# Designing an antibody Fv against a BON domain-containing protein

The target was a BON domain-containing protein from Gammaproteobacteria bacterium SG8_31.

Target sequence: MDEGEGDVDATWASSYSSTDEDSELARRIGHRLEADPALEKEDLHVQVRRGVVTLKGEVTDIQTLDRAVQTAAGVEGVRRVVSKLTVEVSPS

Starting heavy chain (HC) and light chain (LC), each numbered sequentially: VH: EVKLLESGPGLVAPSESLSITCTISGFLLTYSIDSWIRQPPGKGLEWLGVIFTNGNTDFNSLFKSRLSITRDNSKSQVFLEMDSLQTDDTAMYYCAKYIYSFNMEYWGQGTSVTVSS VL: EIVMTQSPKFMSTSIGDRVNITCKATQNIDDEVTWYQQKPGQSPQALIFLADDRFTGVPARFTGSGSGTDFTLTINNVKSEDLADYFCLQLLYAPYTFGSGTKLEIK

Here is the predicted structure of the unmutated complex.
Amino acid sequence: MDEGEGDVDATWASSYSSTDEDSELARRIGHRLEADPALEKEDLHVQVRRGVVTLKGEVTDIQTLDRAVQTAAGVEGVRRVVSKLTVEVSPS
Amino acid sequence: EVKLLESGPGLVAPSESLSITCTISGFLLTYSIDSWIRQPPGKGLEWLGVIFTNGNTDFNSLFKSRLSITRDNSKSQVFLEMDSLQTDDTAMYYCAKYIYSFNMEYWGQGTSVTVSS
Amino acid sequence: EIVMTQSPKFMSTSIGDRVNITCKATQNIDDEVTWYQQKPGQSPQALIFLADDRFTGVPARFTGSGSGTDFTLTINNVKSEDLADYFCLQLLYAPYTFGSGTKLEIK
Repeated sequence: MDEGEGDVDATWASSYSSTDEDSELARRIGHRLEADPALEKEDLHVQVRRGVVTLKGEVTDIQTLDRAVQTAAGVEGVRRVVSKLTVEVSPS
Repeated sequence: EVKLLESGPGLVAPSESLSITCTISGFLLTYSIDSWIRQPPGKGLEWLGVIFTNGNTDFNSLFKSRLSITRDNSKSQVFLEMDSLQTDDTAMYYCAKYIYSFNMEYWGQGTSVTVSS
Repeated sequence: EIVMTQSPKFMSTSIGDRVNITCKATQNIDDEVTWYQQKPGQSPQALIFLADDRFTGVPARFTGSGSGTDFTLTINNVKSEDLADYFCLQLLYAPYTFGSGTKLEIK
């Protein structure tokens, strides 16, 4: 191992192990959101902590918001979805 | 408007079983978490269990062997079953629903259950 | 089981005051705290989720704060309709557990 490993061993290993499952879950959710034609153009952000999924971003309408939540809630390993999505308000 | 209404037996004899139905009405989204909570007279709230969107359940370990939670989406109903009731199971029983898309949580008005001979 | 120690148990305050109600968890629960209001004769109503996010329709005078083990519900500009019991709930580790409650009275 190179000598740089010792600089981050204890802190890195502890932090890394606590987020591995969450990071994989976030990637799976993100992939499904990007693969959905109704959602692919939306700028959606996914955060996962211990199976709790937080969705952030601004979406075009309530149907799109609900679809994003539905997609996230359907992924195996998700305990709960928290929506911090907002619907874009038209200036009309 | 989403409304929840618990319907239960009122009075139950010791060692008998409790069955409570939570009926949901109003505008209803399918993606939600349903929970059961009780409040013994003069005491705080006790979480009993939950049924998740995917149908999985989780229960308070103090009651786990005695509880069952099921859901029938076609009837808009959630069911609580509790076995082997004793007098300290006397409480107000509530159902609650959290709706993901709106970050809204609704509670029923509660149904009083008294365990007495 | 995670114990949620809530304080004070009882508080008497005046209309217009600022009130703080605290919950302390026996272990780290990140921000997985929900606050509830239960008015006399009514079922609980949800106020705050994830420690500091208001449920839809909850007035802005209710705010939440904290993370880890220490959490606070703040009621700004107390109104007569705020007479209620207030409860915290932790939602990270089953069995999910409520605080013992705080009774708020208006002088």

All complexes described here were modeled, and the binding outcomes were predicted from them, not measured.

## The heavy-chain loops and LC CDR-L3

The first mutant, HC Y98W in CDR-H3, ranked better than the starting design. The tyrosine had only grazed target V81 and V82, whereas the tryptophan lay against R80 on the same strand. HC Y31 also gained contact with target A73. A broad indole ring is a good partner for an arginine side chain, which probably explains the improvement. This mutant became the parent sequence.

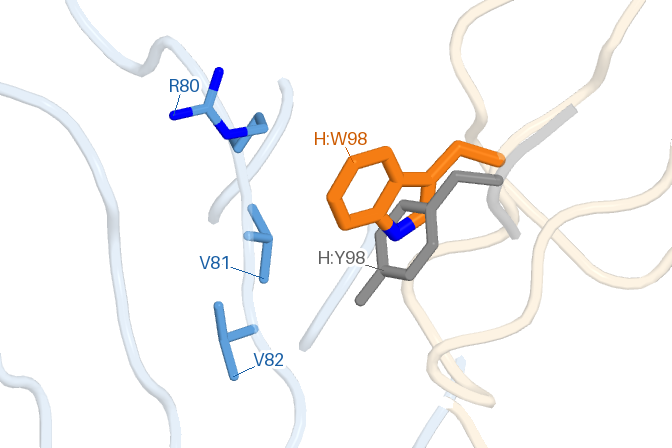
HC Y98W near target R80, V81 and V82, with the old side chain in gray, the new one in orange and target residues in blue. Each close-up shows one of several predicted models, with close polar atoms joined by dashes; the text goes by what most predictions agree on, which may be fewer bonds.

HC T30A, in CDR-H1, left the ranking essentially unchanged. The threonine had no consistent partner on the target at this stage, and the alanine merely brushed target D66. Little was lost or gained, and the parent sequence was kept.

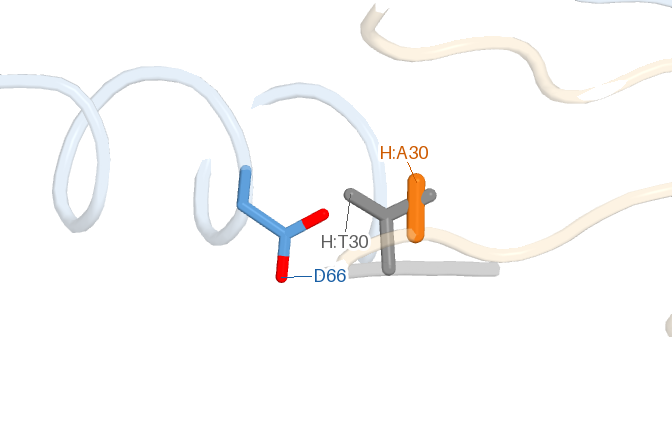
HC T30A beside target D66.

LC L92A, in CDR-L3, was predicted to boost binding. The leucine had rested against target R50, while the alanine hydrogen-bonded to it through the backbone. The R50 salt bridge passed from LC D30 to LC E32, and LC Y93 came into contact with the arginine. Removing bulk may have let R50 settle among more suitable partners. The mutation joined HC Y98W in the parent sequence.

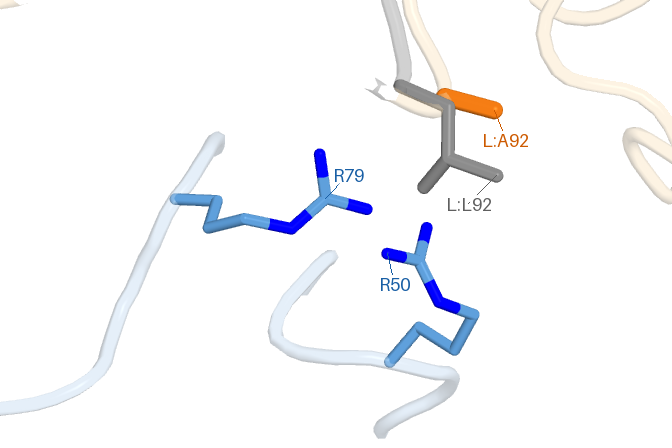
LC L92A with target R50 and R79.

HC T30R ranked level with the updated parent sequence and was not retained. The threonine now donated a hydrogen bond to target D66. An arginine might have paired with that aspartate, but it only skimmed target Q70. Losing the hydrogen bond carried no apparent cost.

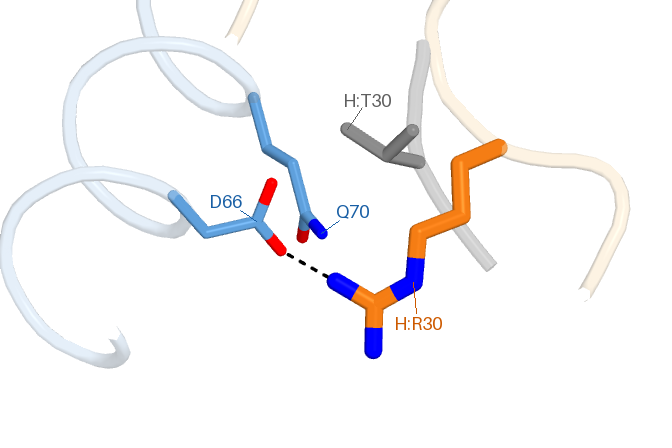
HC T30R near target D66 and Q70.

HC Y100Q, in CDR-H3, outperformed the parent sequence in silico by a wide margin. The tyrosine had spanned target V69 and A73 on the helix and R80 and V81 on the strand. Glutamine kept the V81 contact and added a hydrogen bond to its backbone. CDR-H2 also engaged, with HC F52, T53 and N54 meeting target R79, A73 and G74, respectively, while LC E32 and L91 let go of target R80.

A slim amide can satisfy an exposed strand backbone, and removing the ring may have allowed CDR-H2 to approach. The mutation was carried forward into the parent sequence.

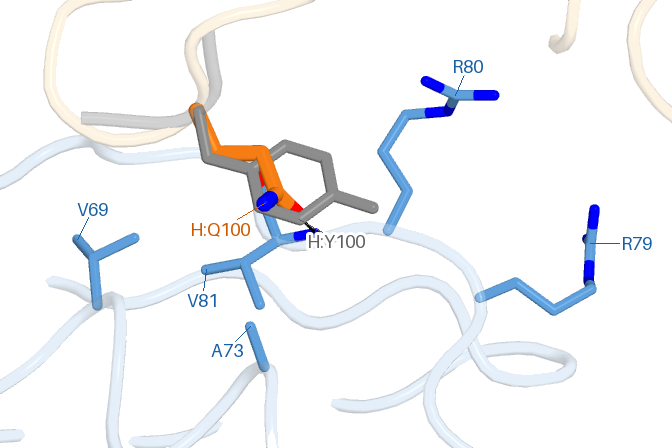
HC Y100Q among target V69, A73, R79, R80 and V81.

## The helix, its adjoining loop and the strand at V82

HC N54Q, in CDR-H2, made no appreciable difference to the ranking. Like the asparagine, the glutamine touched target G74, but it also reached the backbone of A73, V75 and V78 with hydrogen bonds. Meanwhile, HC N56 lost its hydrogen bond to target E76. The gains and the loss may have offset each other, and the parent sequence stayed as it was.

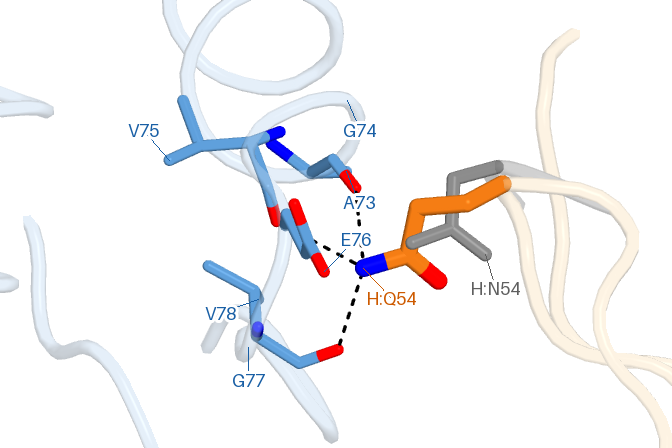
HC N54Q beside target A73, G74, V75, E76 and V78.

The framework mutation LC F49Y neither outperformed nor underperformed in silico, and it was set aside. Either ring sat against target V82, so the added hydroxyl seemed to be tolerated. The salt bridge between LC D31 and target R49 disappeared without an evident penalty.

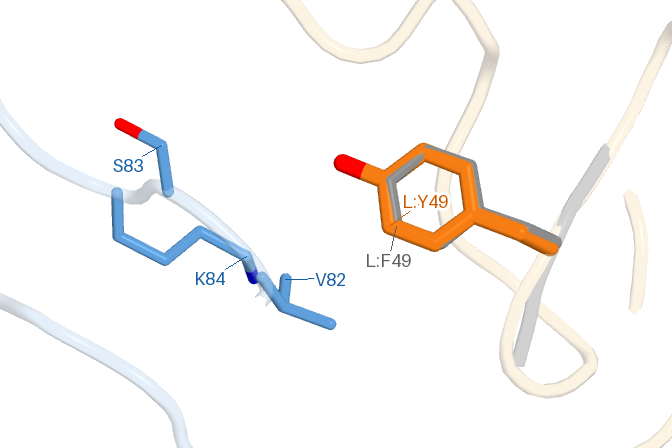
LC F49Y near target V82, S83 and K84.

With HC T30Q, the ranking again held steady. The hydrogen bond from threonine to target D66 gave way to a glancing contact, and LC L50 picked up target V52. Alanine, arginine and glutamine had now all been neutral at HC position 30, suggesting that this side chain contributed little. The threonine stayed.

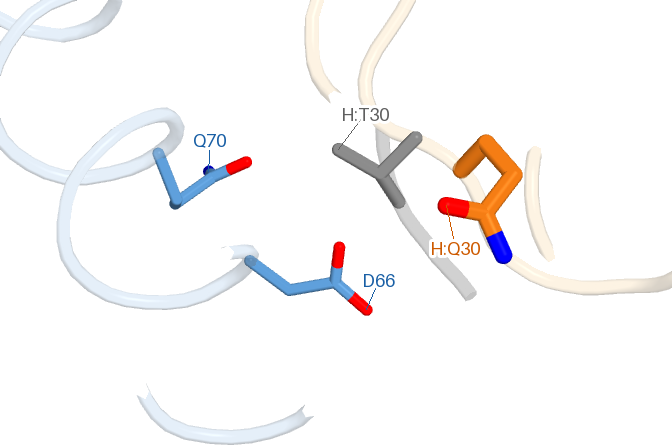
HC T30Q near target D66 and Q70.

HC Y31F, in CDR-H1, ranked alongside the parent sequence and was not adopted. The tyrosine had hardly touched target Q70 in this background, while the phenylalanine leaned on it and formed a hydrogen bond through its own backbone. The hydroxyl appeared dispensable, and the closer contact brought no predicted benefit.

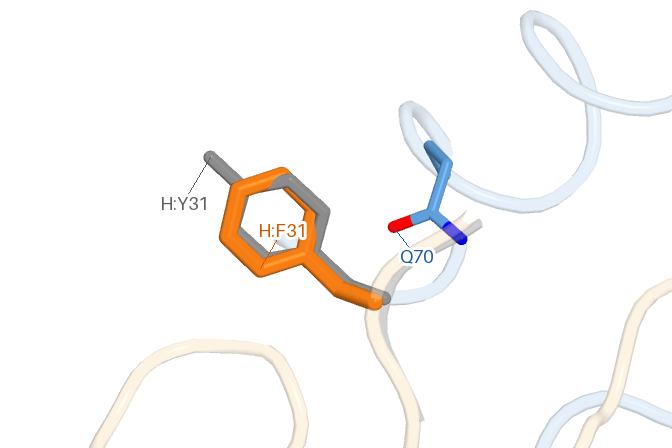
HC Y31F beside target Q70.

## Around target R50, R79 and A73

LC E32V, in CDR-L1, was predicted to diminish binding sharply and was rejected. The glutamate had formed salt bridges with target R50 and R79, whereas valine made only faint contact with R49 and V52. The backbone hydrogen bonds from LC L91 to target R79 and from LC A92 to target R50 were lost too, as was the contact between HC S101 and target V69.

New interactions, including a salt bridge from LC D30 to target R50, did not compensate. The carboxylate probably held the arginines where CDR-L3 could reach them, which a short hydrophobic side chain could not do.

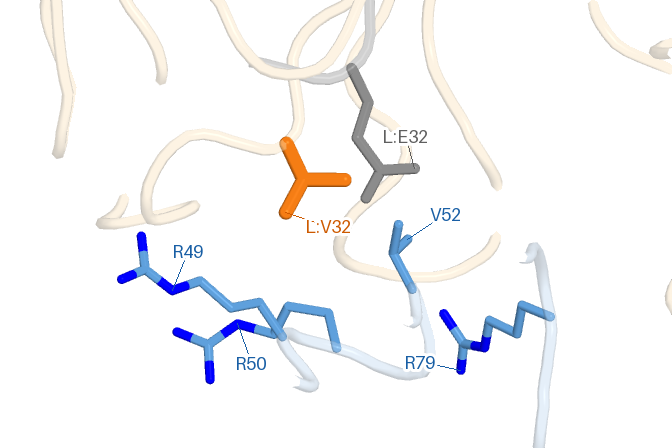
LC E32V among target R49, R50, V52 and R79.

HC T53R, in CDR-H2, underperformed in silico and was dropped. The arginine preserved the threonine's contact with target A73 and added a hydrogen bond to Q70, while LC E32 and L91 regained target R80. These contacts did not account for the decline, although a long, charged side chain may be awkward against so small and nonpolar a residue as A73.

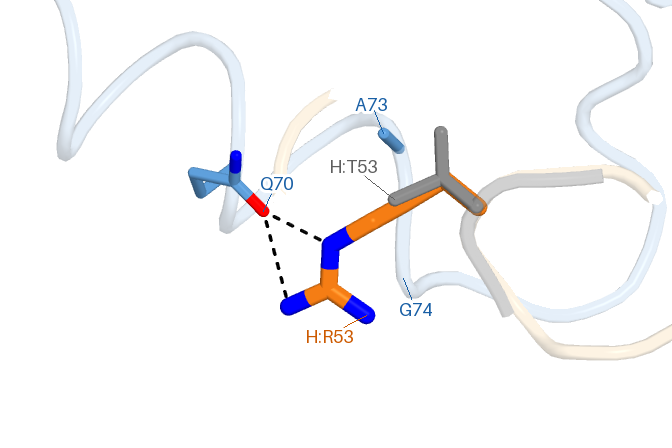
HC T53R with target Q70, A73 and G74.

LC Y96I, in CDR-L3, ranked far worse than the parent sequence and was discarded. The tyrosine had only a marginal contact with target R79, and the isoleucine had no regular partner on the target. The binder nevertheless changed position: HC N54 left target G74, HC N56 lost target E76, and LC D30 paired with target R50. This position typically lies where the two antibody chains meet, so the ring may have mattered mainly for supporting the surrounding loops.

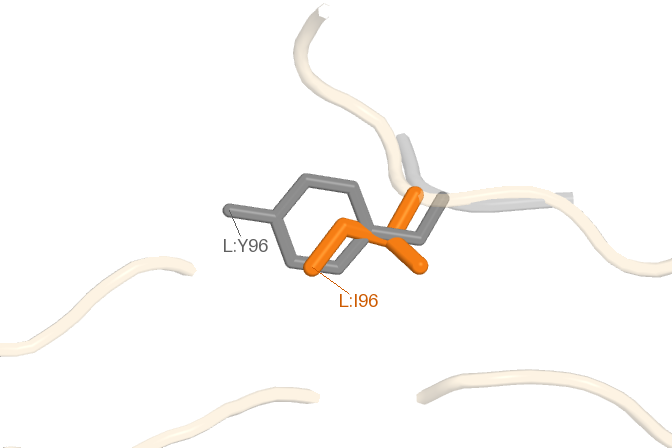
LC Y96I, with the old binder overlaid on the new pose and no target residue close enough to be drawn.

HC F52Q, in CDR-H2, was predicted to diminish binding, so the phenylalanine was kept. Its ring had lain against target R79. The glutamine instead hydrogen-bonded to the R79 backbone and touched R80, and the binder sat differently. HC Y31 gained contacts along the target helix, but HC T53, N54 and N56 lost their respective partners A73, G74 and E76. The ring probably anchored CDR-H2 in a way the backbone hydrogen bond could not.

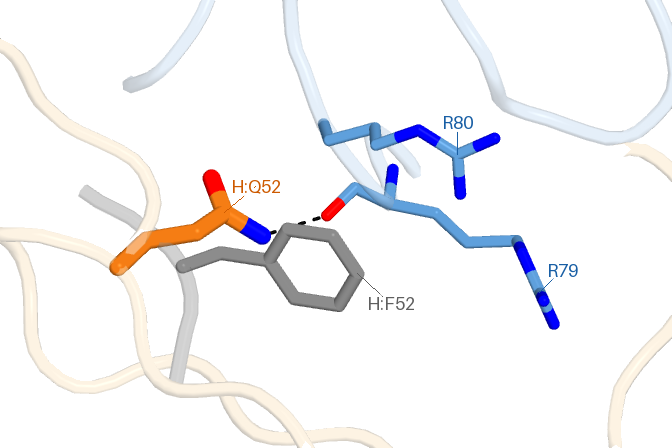
HC F52Q near target R79 and R80, with the old binder overlaid on the new pose.

## The helix near I62 and D66

HC L29F, in CDR-H1, ranked worse and was not kept. The leucine had just reached target D66 and Q70, while the phenylalanine pressed against I62 and D66. HC Y31 gained target A73, and LC E32 and L91 returned to target R80, but HC F52, T53 and N54 all lost their target contacts. The new ring may have changed how CDR-H1 met the helix, at the expense of CDR-H2.

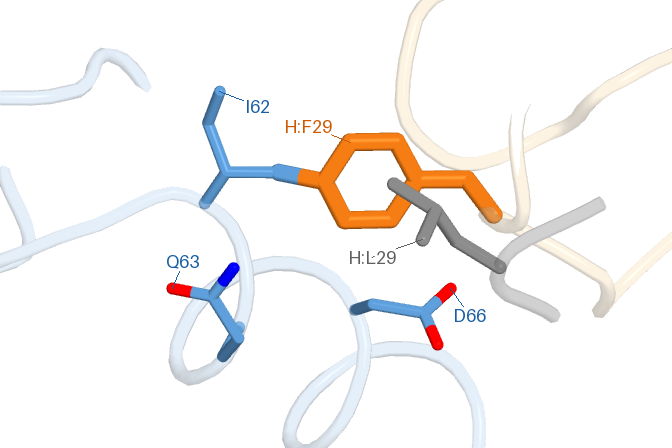
HC L29F near target I62, Q63 and D66.

For HC S101L, in CDR-H3, the result was a large drop in rank, and the serine remained. It had fitted against target D66 and V69 and hydrogen-bonded to D66. Leucine contacted I62, L65 and D66 but could offer no hydroxyl. Despite some gains elsewhere, HC N54 and N56 lost their hold on target G74 and E76. The site appeared to suit a small polar residue, though this mutant could not separate the effect of added bulk from that of the missing hydrogen bond.

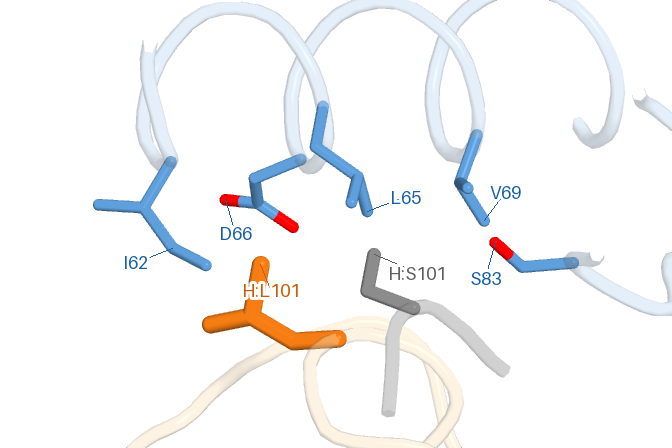
HC S101L among target I62, L65, D66, V69 and S83.

HC L29P also underperformed in silico and was rejected. Of the leucine's light contacts with target D66 and Q70, proline kept only the first. HC N56 lost its hydrogen bond to target E76, and LC L91 engaged target R80. Since both phenylalanine and proline ranked worse here, the leucine may have helped shape CDR-H1, although the contacts alone could not establish this.

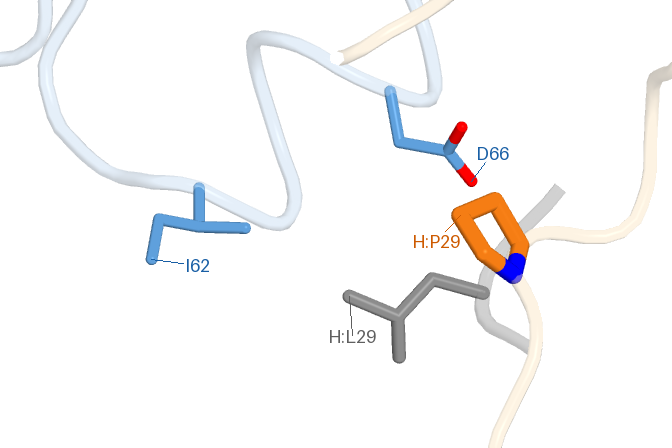
HC L29P near target I62 and D66.

## The strands at V82 and R49

LC F49I ranked far worse, leaving the parent sequence in place. Isoleucine failed to maintain the phenylalanine's contact with target V82, and on the other chain HC F52, T53 and N54 lost target R79, A73 and G74. Because tyrosine had been tolerated, the position seemed to need the reach and flat face of an aromatic ring, and hydrophobicity alone was not enough.

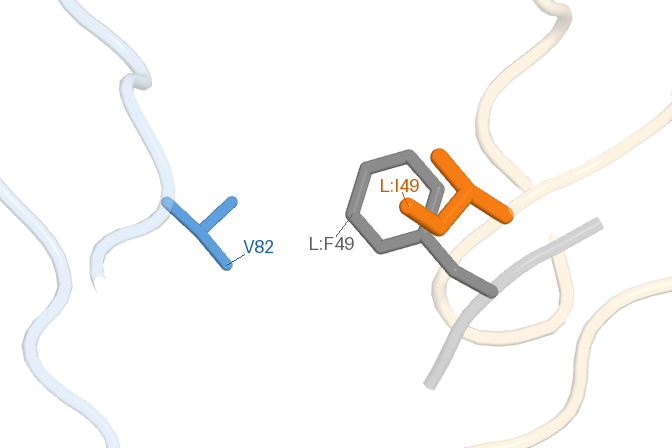
LC F49I beside target V82.

LC D30E, in CDR-L1, was predicted to leave binding about the same and was not taken forward. The aspartate had rested against target R49, and the longer glutamate formed a salt bridge with it. LC D31 already paired with that arginine in the parent sequence, so another acid may have added little.

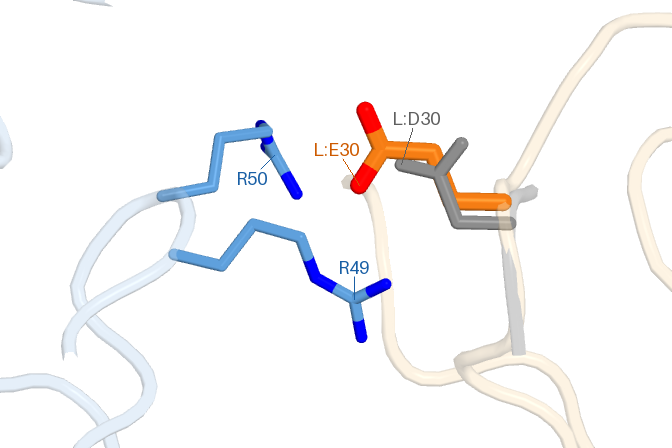
LC D30E near target R49 and R50.

## The complete interface

The best design combined HC Y98W, LC L92A and HC Y100Q. It ranked far better than the starting design, and its interface was predicted with confidence.

Final sequences: VH: EVKLLESGPGLVAPSESLSITCTISGFLLTYSIDSWIRQPPGKGLEWLGVIFTNGNTDFNSLFKSRLSITRDNSKSQVFLEMDSLQTDDTAMYYCAKWIQSFNMEYWGQGTSVTVSS VL: EIVMTQSPKFMSTSIGDRVNITCKATQNIDDEVTWYQQKPGQSPQALIFLADDRFTGVPARFTGSGSGTDFTLTINNVKSEDLADYFCLQLAYAPYTFGSGTKLEIK

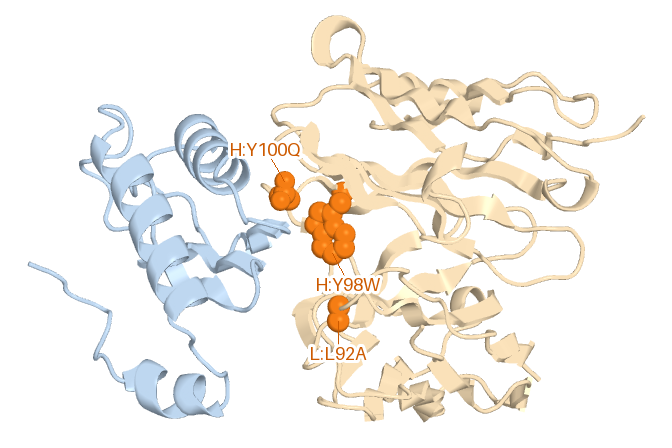
The whole final complex, with the target in pale blue, the binder in pale orange and the side chains that differ from the start as orange spheres.

## What this target wants from a binder

Along the target strand from R80 to S83, the predictions favored a mix of rings and amides: tryptophan at HC 98 against R80, glutamine at HC 100 bonded to the V81 backbone, and phenylalanine or tyrosine at LC 49 over V82. Beyond these, HC N103 bonded to the S83 backbone and LC D53 paired with K84, though neither binder position was varied.

Around target R50 and R79, they favored an acid at LC 32, a small residue at LC 92 and an aromatic ring at HC 52. Against the helix, they favored a small hydrogen-bond donor at HC 101 for D66 and a compact threonine at HC 53 for A73. HC L29 and LC Y96 were worth preserving despite their slight contact with the target. HC 30 tolerated varied side chains, and HC 31, HC 54 and LC 30 accepted conservative changes.

The predictions argued against removing the charge at LC 32, adding bulk at HC 53 or HC 101, and giving up the rings at HC 52, LC 49 or LC 96. Extra local contacts often brought no benefit, and most mutants that ranked worse had lost part of the hold of CDR-H2 on target A73, G74, E76 or R79. The favored binder kept that loop seated while CDR-H3 engaged the strand and the light chain paired with the arginines.